Client: A phenylalanine on a target helix, with binder side chains gathered around it, stands out at this site. The target is a bacterial DUF3791 domain-containing protein, and the binder is a nanobody.

Target sequence: MNEFFGKDRADDLFLIQIRLFRLAQAKWNVDEEKCSSIFNKYKVYDYIGTCYDFFHIQGDDANLLDIESYLVNNGAAI

Starting nanobody: EVQLVESGGGVVQPGGSLRLSCAASGFTVSRDPLYWYRQAAGIERELIASISLSGFTLYADSVKGRFTISRDNSENTMYLQMNSLRAEDTGLYYCVKNDVRGIRYGRGPPIYHWGQGTLVTVSS

Folding the sequences together gives this model.
């Protein structure tokens, strides 16, 4: 059984959000300004928070695929 | 208008199997996270299975290895395959969606849509 001692959910969520921003930026080969524009326009940070139960468990690859599916479903050209 | 209609409930003997269906209208089952909840009499609703946009599945320990959540995009339907049923699986089963598309257009709390439920009775 794995637990995050001394760490609250808000801190864990923030780290996940930052990690996935950087992974997306690298995968899509976009600079920080463009990636930020996409994440802000489509409320990607809010989406990650709403689905925290998946995002903190399913791993980086599945997390990024999840975000890409969300963006495509909302009309993004990714 | 979003609607979720469960079917497939019924009476089954312990050790038996049932397949629940959740027919969706007003949205496409692949575009939102989807969930199965159940509620036994006098108990709070229990999340038992969920499926993410990437297809990742999560199960409550009480059903892991016996239940399988899936979706069929061509039929716009979510399923719950329930095997090795036990008396404690008796309850009202709901399909639920998290409306993550609403996040794009608004700043309110998450919107969940619930079906009306289908009854599963496992008689001993």
């Amino acid at each position: 059984m794995n637990e995050f001692f001394g760490k609250d959910r808000a801190d864990d969520l923030f780290l996940i959000q930052i990690r996935l921003f950087r992974l997306a930026q690298a995968k899509w080969n976009v600079d920080e300004e463009k990636c930020s524009s996409i994440f802000n326009k489509y409320k990607v940070y809010d989406y990650i928070g709403t689905c925290y139960d998946f995002f903190h468990i399913q791993g980086d690859d599945a997390n990024l695929l999840d975000i890409e599916s969300y963006l495509v479903n909302n009309g993004a050209a990714i | 208008e979003v609607q979720l209609v469960e079917s497939g409930g019924g009476v089954v003997q312990p050790g038996g199997s049932l397949r629940l269906s959740c027919a969706a209208s007003g949205f496409t089952v692949s575009r939102d996270p989807l969930y199965w909840y159940r509620q036994a009499a006098g108990i709070e609703r229990e999340l038992i299975a969920s499926i993410s946009l990437s297809g990742f599945t999560l199960y409550a320990d009480s059903v892991k290895g016996r239940f399988t959540i899936s979706r069929d995009n061509s039929e716009n339907t979510m399923y719950l395959q329930m095997n090795s049923l036990r008396a404690e699986d008796t309850g009202l089963y709901y399909c639920v969606k998290n409306d993550v598309r609403g996040i794009r257009y608004g700043r309110g709390p998450p919107i969940y849509h619930w079906g009306q439920g289908t009854l599963v009775t496992v008689s001993s």

How do they meet?

Consultant: That residue is the target's Phe54, and the binder's Pro33, Tyr35, Ser50, Ser52 and Leu58 surround it. The binder's CDR2 loop also covers target Ile57, Gln58 and Asp66, while CDR3 lies across target Tyr47, Thr50 and Tyr70. Numbering is sequential along each chain, with no antibody scheme. All structures and binding outcomes here are computed predictions, and none comes from an assay.

Client: How does the mutant Ser54Glu, in CDR2, fare?

Consultant: It comes out far behind the start in the prediction. The binder's serine hydrogen-bonds to target Gln58 and rests against Leu65 and Asp66, whereas the mutant has no reliable pose. A longer, negatively charged side chain probably suffers both crowding and repulsion beside that aspartate.

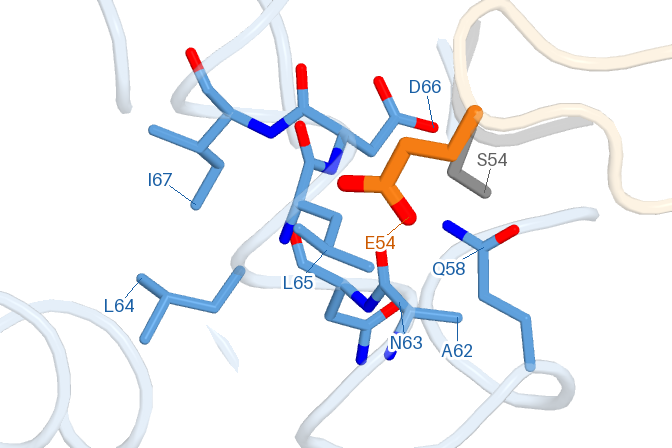
Ser54Glu laid onto the earlier pose, with the old side chain gray, the new one orange, and target residues including Gln58, Leu65 and Asp66 blue. These views use one predicted model apiece and draw its polar contacts as dashes; the description keeps to bonds found in a majority of the models.

Client: What about Ser52Tyr, in the same loop?

Consultant: Predicted binding is much weaker. The binder's Ser52 touches target Phe54 while hydrogen-bonding to Gln58, and with tyrosine the nanobody cannot be placed with confidence. Tyrosine keeps a hydroxyl, but on the far end of a ring that likely does not fit.

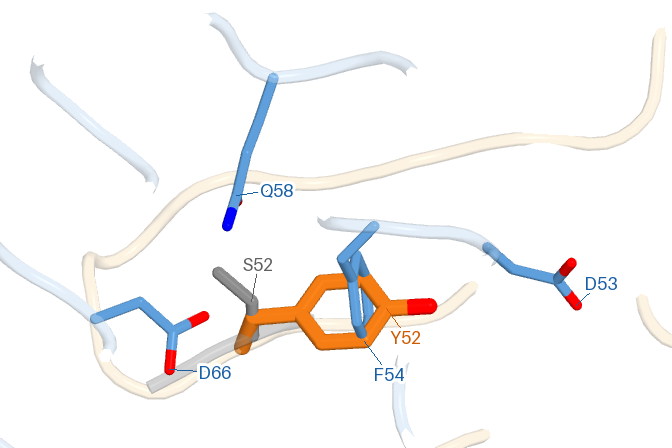
Ser52Tyr laid onto the earlier pose, near target Phe54 and Gln58.

Client: And Leu58Trp, further along CDR2?

Consultant: It scores below the start. Leucine makes hydrophobic contact with target Phe54 and Ile57, and no dependable arrangement emerges for tryptophan. Since both are hydrophobic, the likely problem is bulk or shape.

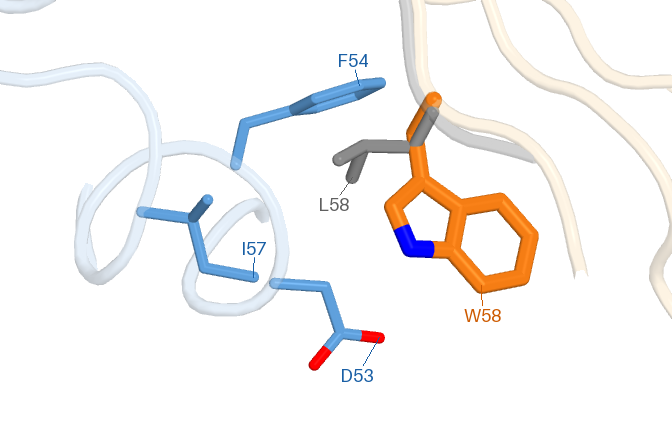
Leu58Trp overlaid on the earlier pose, beside target Asp53, Phe54 and Ile57.

Client: What does Ser50His do in CDR2?

Consultant: The modelled interface deteriorates. The binder's small Ser50 sits against the target's Phe54, and the mutant's placement is uncertain. There may be too little room for an imidazole beside that ring.

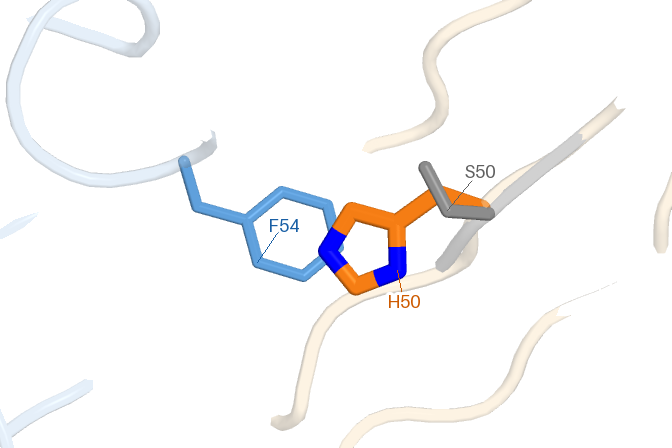
Ser50His laid onto the earlier pose, next to target Phe54.

Client: Over in CDR3, how does Ile103Arg compare?

Consultant: Predicted affinity decreases sharply. Isoleucine lies against target Lys43, Asp46 and Thr50, while arginine yields no convincing complex. Arginine could in principle pair with the aspartate, but this spot seems to suit a compact nonpolar group, and the lysine may repel another positive charge.

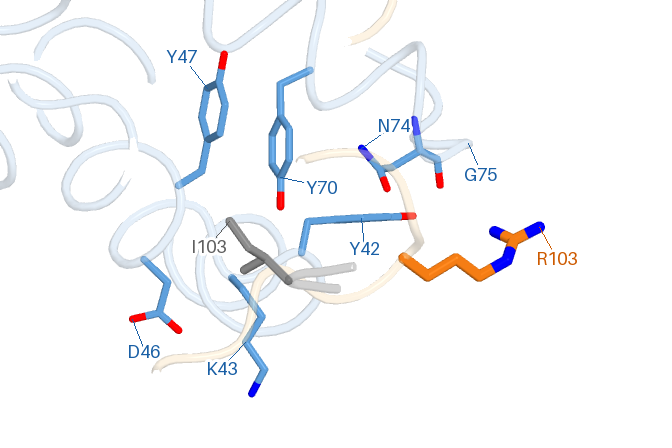
Ile103Arg overlaid on the earlier pose, among target Lys43, Asp46, Tyr47 and Tyr70.

Client: Back in CDR2, what happens with Ser54Arg?

Consultant: This mutant comes out behind in the prediction. No trustworthy pose replaces the one in which serine bonds to target Gln58. Arginine costs less than glutamate, perhaps because target Asp66 is close, but losses with both charges suggest that small size matters here.

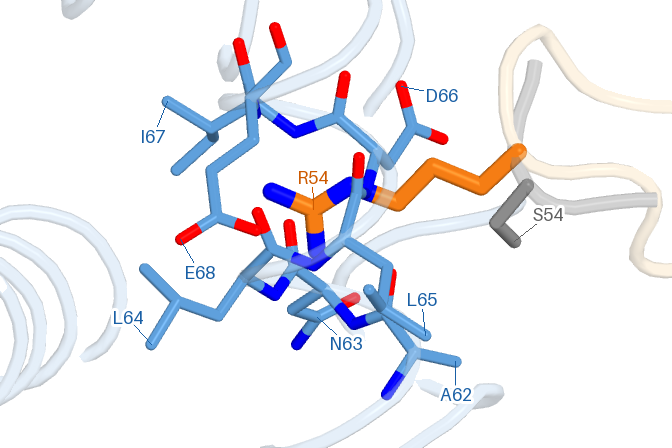
Ser54Arg laid onto the earlier pose, near target Ala62, Leu65 and Asp66.

Client: What is the effect of Phe56Ile, also in CDR2?

Consultant: It scores far below the start. The binder's phenylalanine covers target Ile57 and Gln58, and with isoleucine the docking becomes unreliable. Hydrophobicity alone appears insufficient, as a short, branched side chain lacks the reach and flat face of a ring.

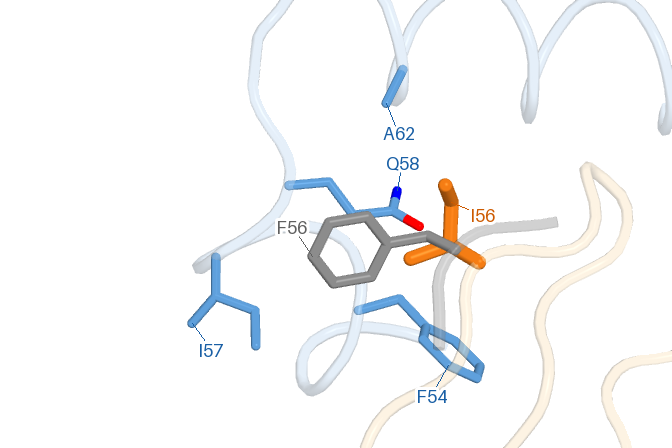
Phe56Ile with target Phe54, Ile57, Gln58 and Ala62.

Client: And the CDR2 replacement Leu53Gln?

Consultant: Predicted binding is weaker. Leucine nestles among target Tyr47, Ser69 and Tyr70, whereas the mutant has no well-defined placement. Burying a polar amide between those rings probably costs contact with water and returns little.

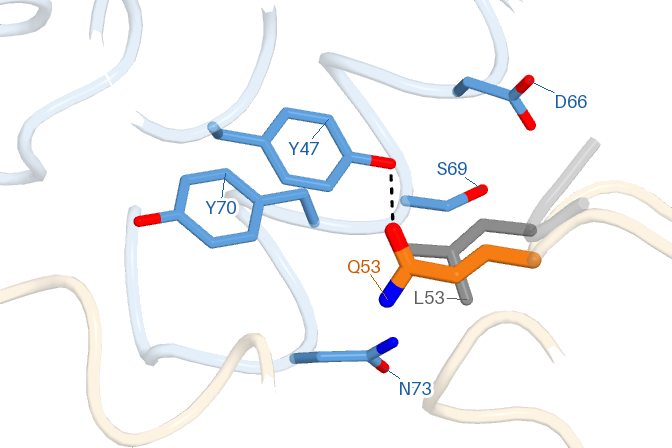
Leu53Gln with target Tyr47, Ser69 and Tyr70.

Client: How does Arg104Gly, in CDR3, turn out?

Consultant: It comes out far ahead in the prediction and becomes the working design. Arginine leans on target Asn74, while glycine instead makes a backbone hydrogen bond to target Tyr70. Elsewhere, the binder's Tyr35 loses contact with target Phe54. Shedding a long, charged side chain and gaining backbone freedom may let the loop settle closer.

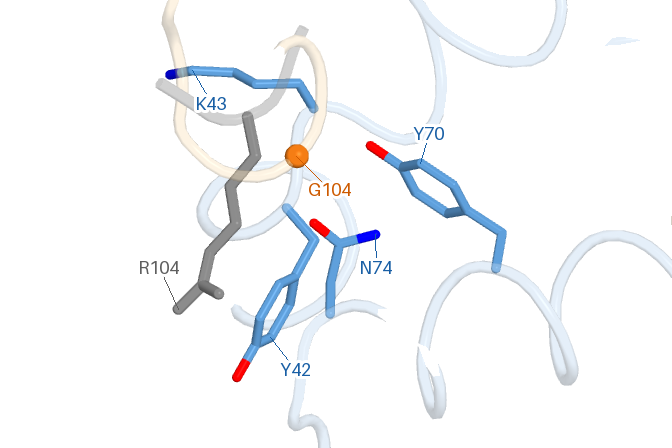
Arg104Gly with target Tyr42, Lys43, Tyr70 and Asn74.

Client: With the binder's Gly104 carried forward, what does Asn98His do in CDR3?

Consultant: Predicted affinity is essentially unchanged, so the replacement is not kept. Asparagine only grazes target Thr50 and Cys51. Histidine rests against that threonine, and the binder's Tyr35 regains target Phe54, but these added contacts bring no evident benefit.

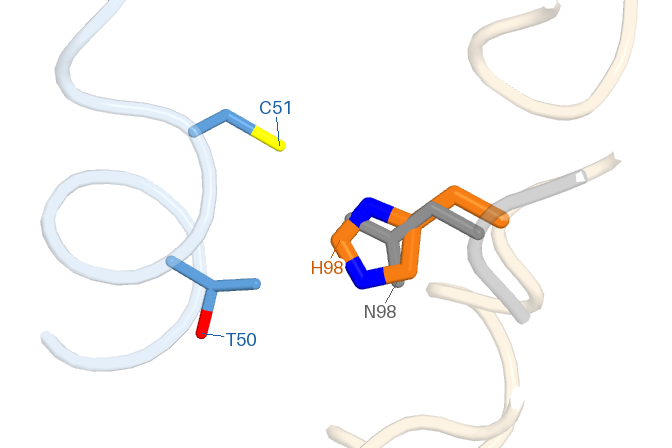
Asn98His beside target Thr50 and Cys51.

Client: What about Phe56Tyr?

Consultant: It scores below the working design. Both rings contact target Ile57 and Gln58, so the contacts do not explain the loss. The added hydroxyl might be awkward to accommodate, but that is conjecture.

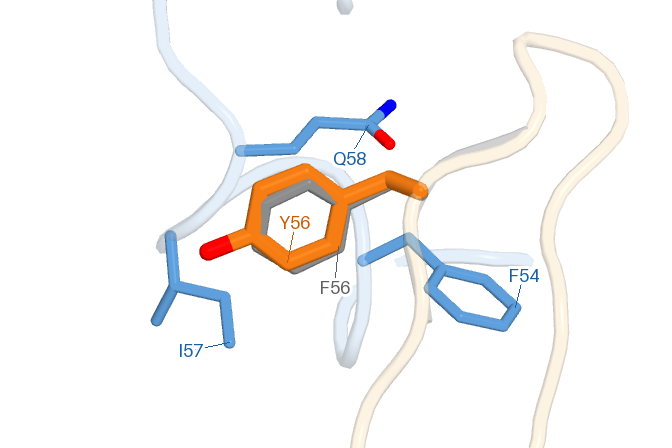
Phe56Tyr with target Phe54, Ile57 and Gln58.

Client: How does Ser50Thr fare?

Consultant: The modelled interface deteriorates severely. Serine touches target Phe54, and the threonine mutant has no credible pose despite adding only a methyl group. Together with histidine, this suggests a tight space. Branching near the backbone may be especially awkward, though the two mutants have different parent designs.

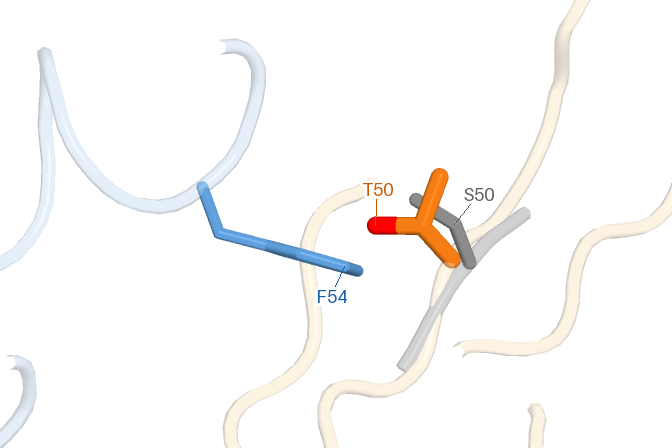
Ser50Thr next to target Phe54.

Client: And Leu53Tyr?

Consultant: Predicted affinity decreases greatly. In the working design, leucine contacts target Tyr47, Asp66, Ser69 and Tyr70, and tyrosine leaves the binding mode unresolved. With glutamine also behind, the position seems to need a side chain both nonpolar and moderate in size.

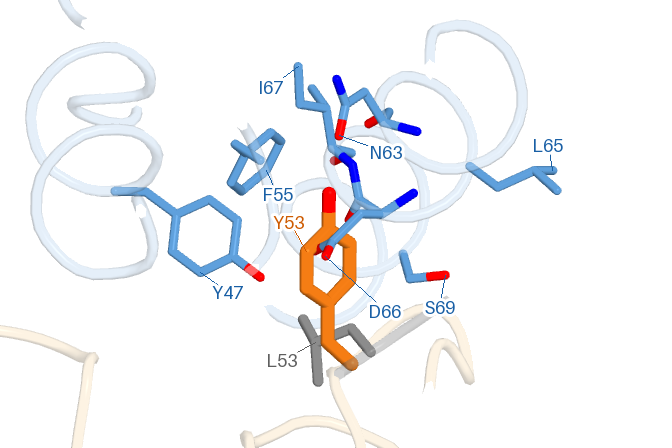
Leu53Tyr laid onto the earlier pose, near target Tyr47, Asp66 and Ser69.

Client: What comes of Ile103Leu?

Consultant: Predicted binding is weaker than for the working design. Isoleucine now lies against target Asp46, Tyr47 and Thr50, while leucine keeps no consistent contact with the target. The two are isomers, so the position of the branch probably decides the fit.

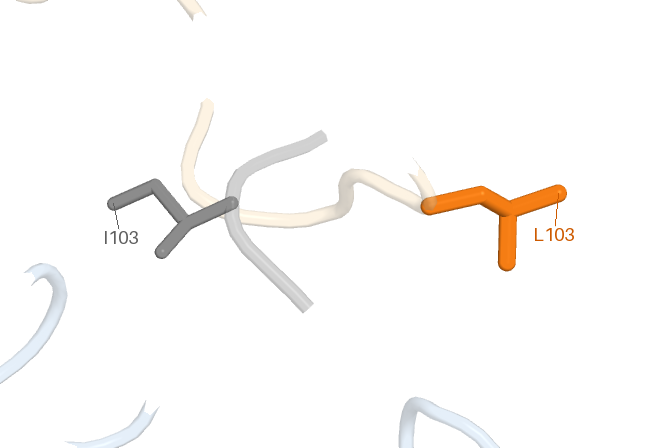
Ile103Leu with the old binder laid onto the new pose and no target residue close enough to draw.

Client: How does Ile103Arg behave now that its neighbor is glycine?

Consultant: It again falls far behind in the prediction. Isoleucine's fit against target Asp46, Tyr47 and Thr50 gives way to an uncertain pose. Since the loss occurs with or without the binder's Arg104, repulsion between adjacent arginines is unlikely to be the main cause.

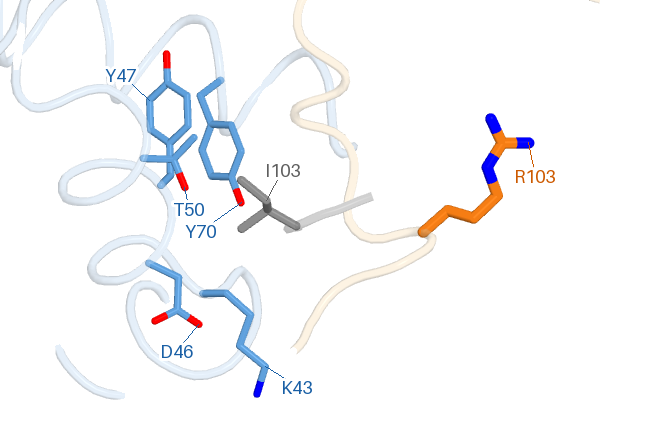
Ile103Arg overlaid on the earlier pose, among target Asp46, Tyr47 and Thr50.

Client: What does Asn98Leu do?

Consultant: The modelled interface improves, and this mutant becomes the working design. Leucine sits against target Thr50, which asparagine only brushes. The binder's Val100 shifts from target Tyr47 to Tyr70, and its Tyr105 gains a hydrogen bond to the backbone of target Lys41 and contact with Lys43. Meanwhile, binder Ser54 leaves target Leu65, and binder Gly104 loses its bond to target Tyr70. Histidine reaches the same threonine without benefit, so the gain may come from leucine's nonpolar shape and the resettling of CDR3.

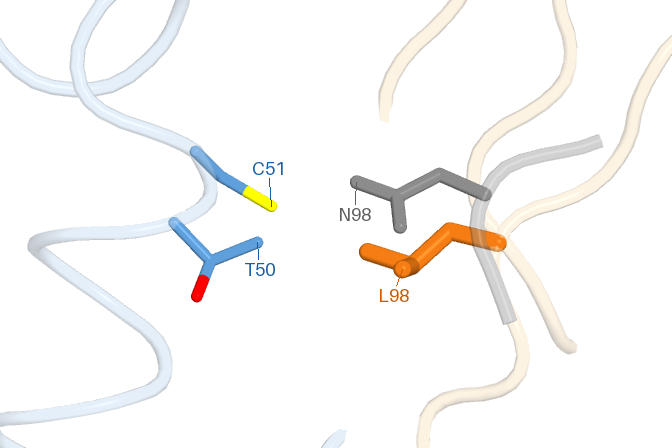
Asn98Leu beside target Thr50 and Cys51.

Client: Which design is best overall?

Consultant: The one carrying Arg104Gly and Asn98Leu, which scores far above the start and has a confidently predicted interface.

Its sequence: EVQLVESGGGVVQPGGSLRLSCAASGFTVSRDPLYWYRQAAGIERELIASISLSGFTLYADSVKGRFTISRDNSENTMYLQMNSLRAEDTGLYYCVKLDVRGIGYGRGPPIYHWGQGTLVTVSS

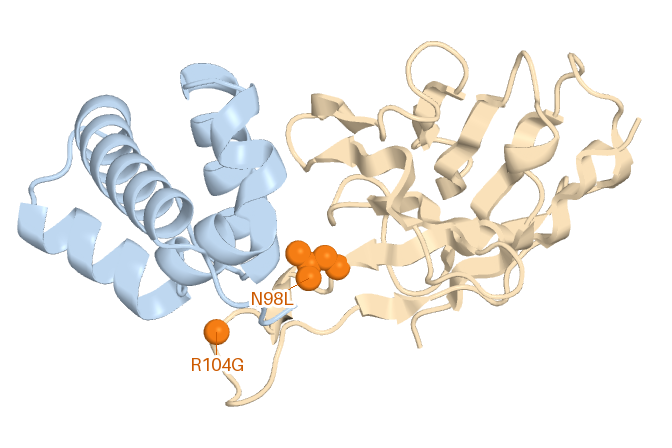
The whole final complex, with the target pale blue, the binder pale orange, and the replacements Asn98Leu and Arg104Gly as orange spheres.

Client: So what does this target want from a binder?

Consultant: The predictions favor a closely fitted CDR2 with small serines at binder positions 50, 52 and 54. Ser50 and Ser52 sit against target Phe54, while the binder's Ser52 and Ser54 hydrogen-bond to target Gln58. Around them, the preferred binder side chains are nonpolar: Leu53 against target Tyr70, the plain ring of Phe56 over target Ile57 and Gln58, and Leu58 against target Phe54 and Ile57.

In CDR3, they favor isoleucine at 103 against target Asp46, Tyr47, Thr50 and Tyr70, leucine at 98 against target Thr50, and glycine over arginine at 104. Glycine's hydrogen bond is absent from the best design, so its value may lie in flexibility or lack of bulk. The binder's Arg31 bonds to target Asn73, and its Val100, Tyr105 and Pro110 add contacts, though no mutant tests these positions.

The predictions argue against enlarging the three serines, putting charge at binder positions 54 or 103, making 53 polar or bulky, and placing tryptophan at 58. Even conservative swaps deserve caution, since Ser50Thr, Phe56Tyr and Ile103Leu all weaken predicted binding.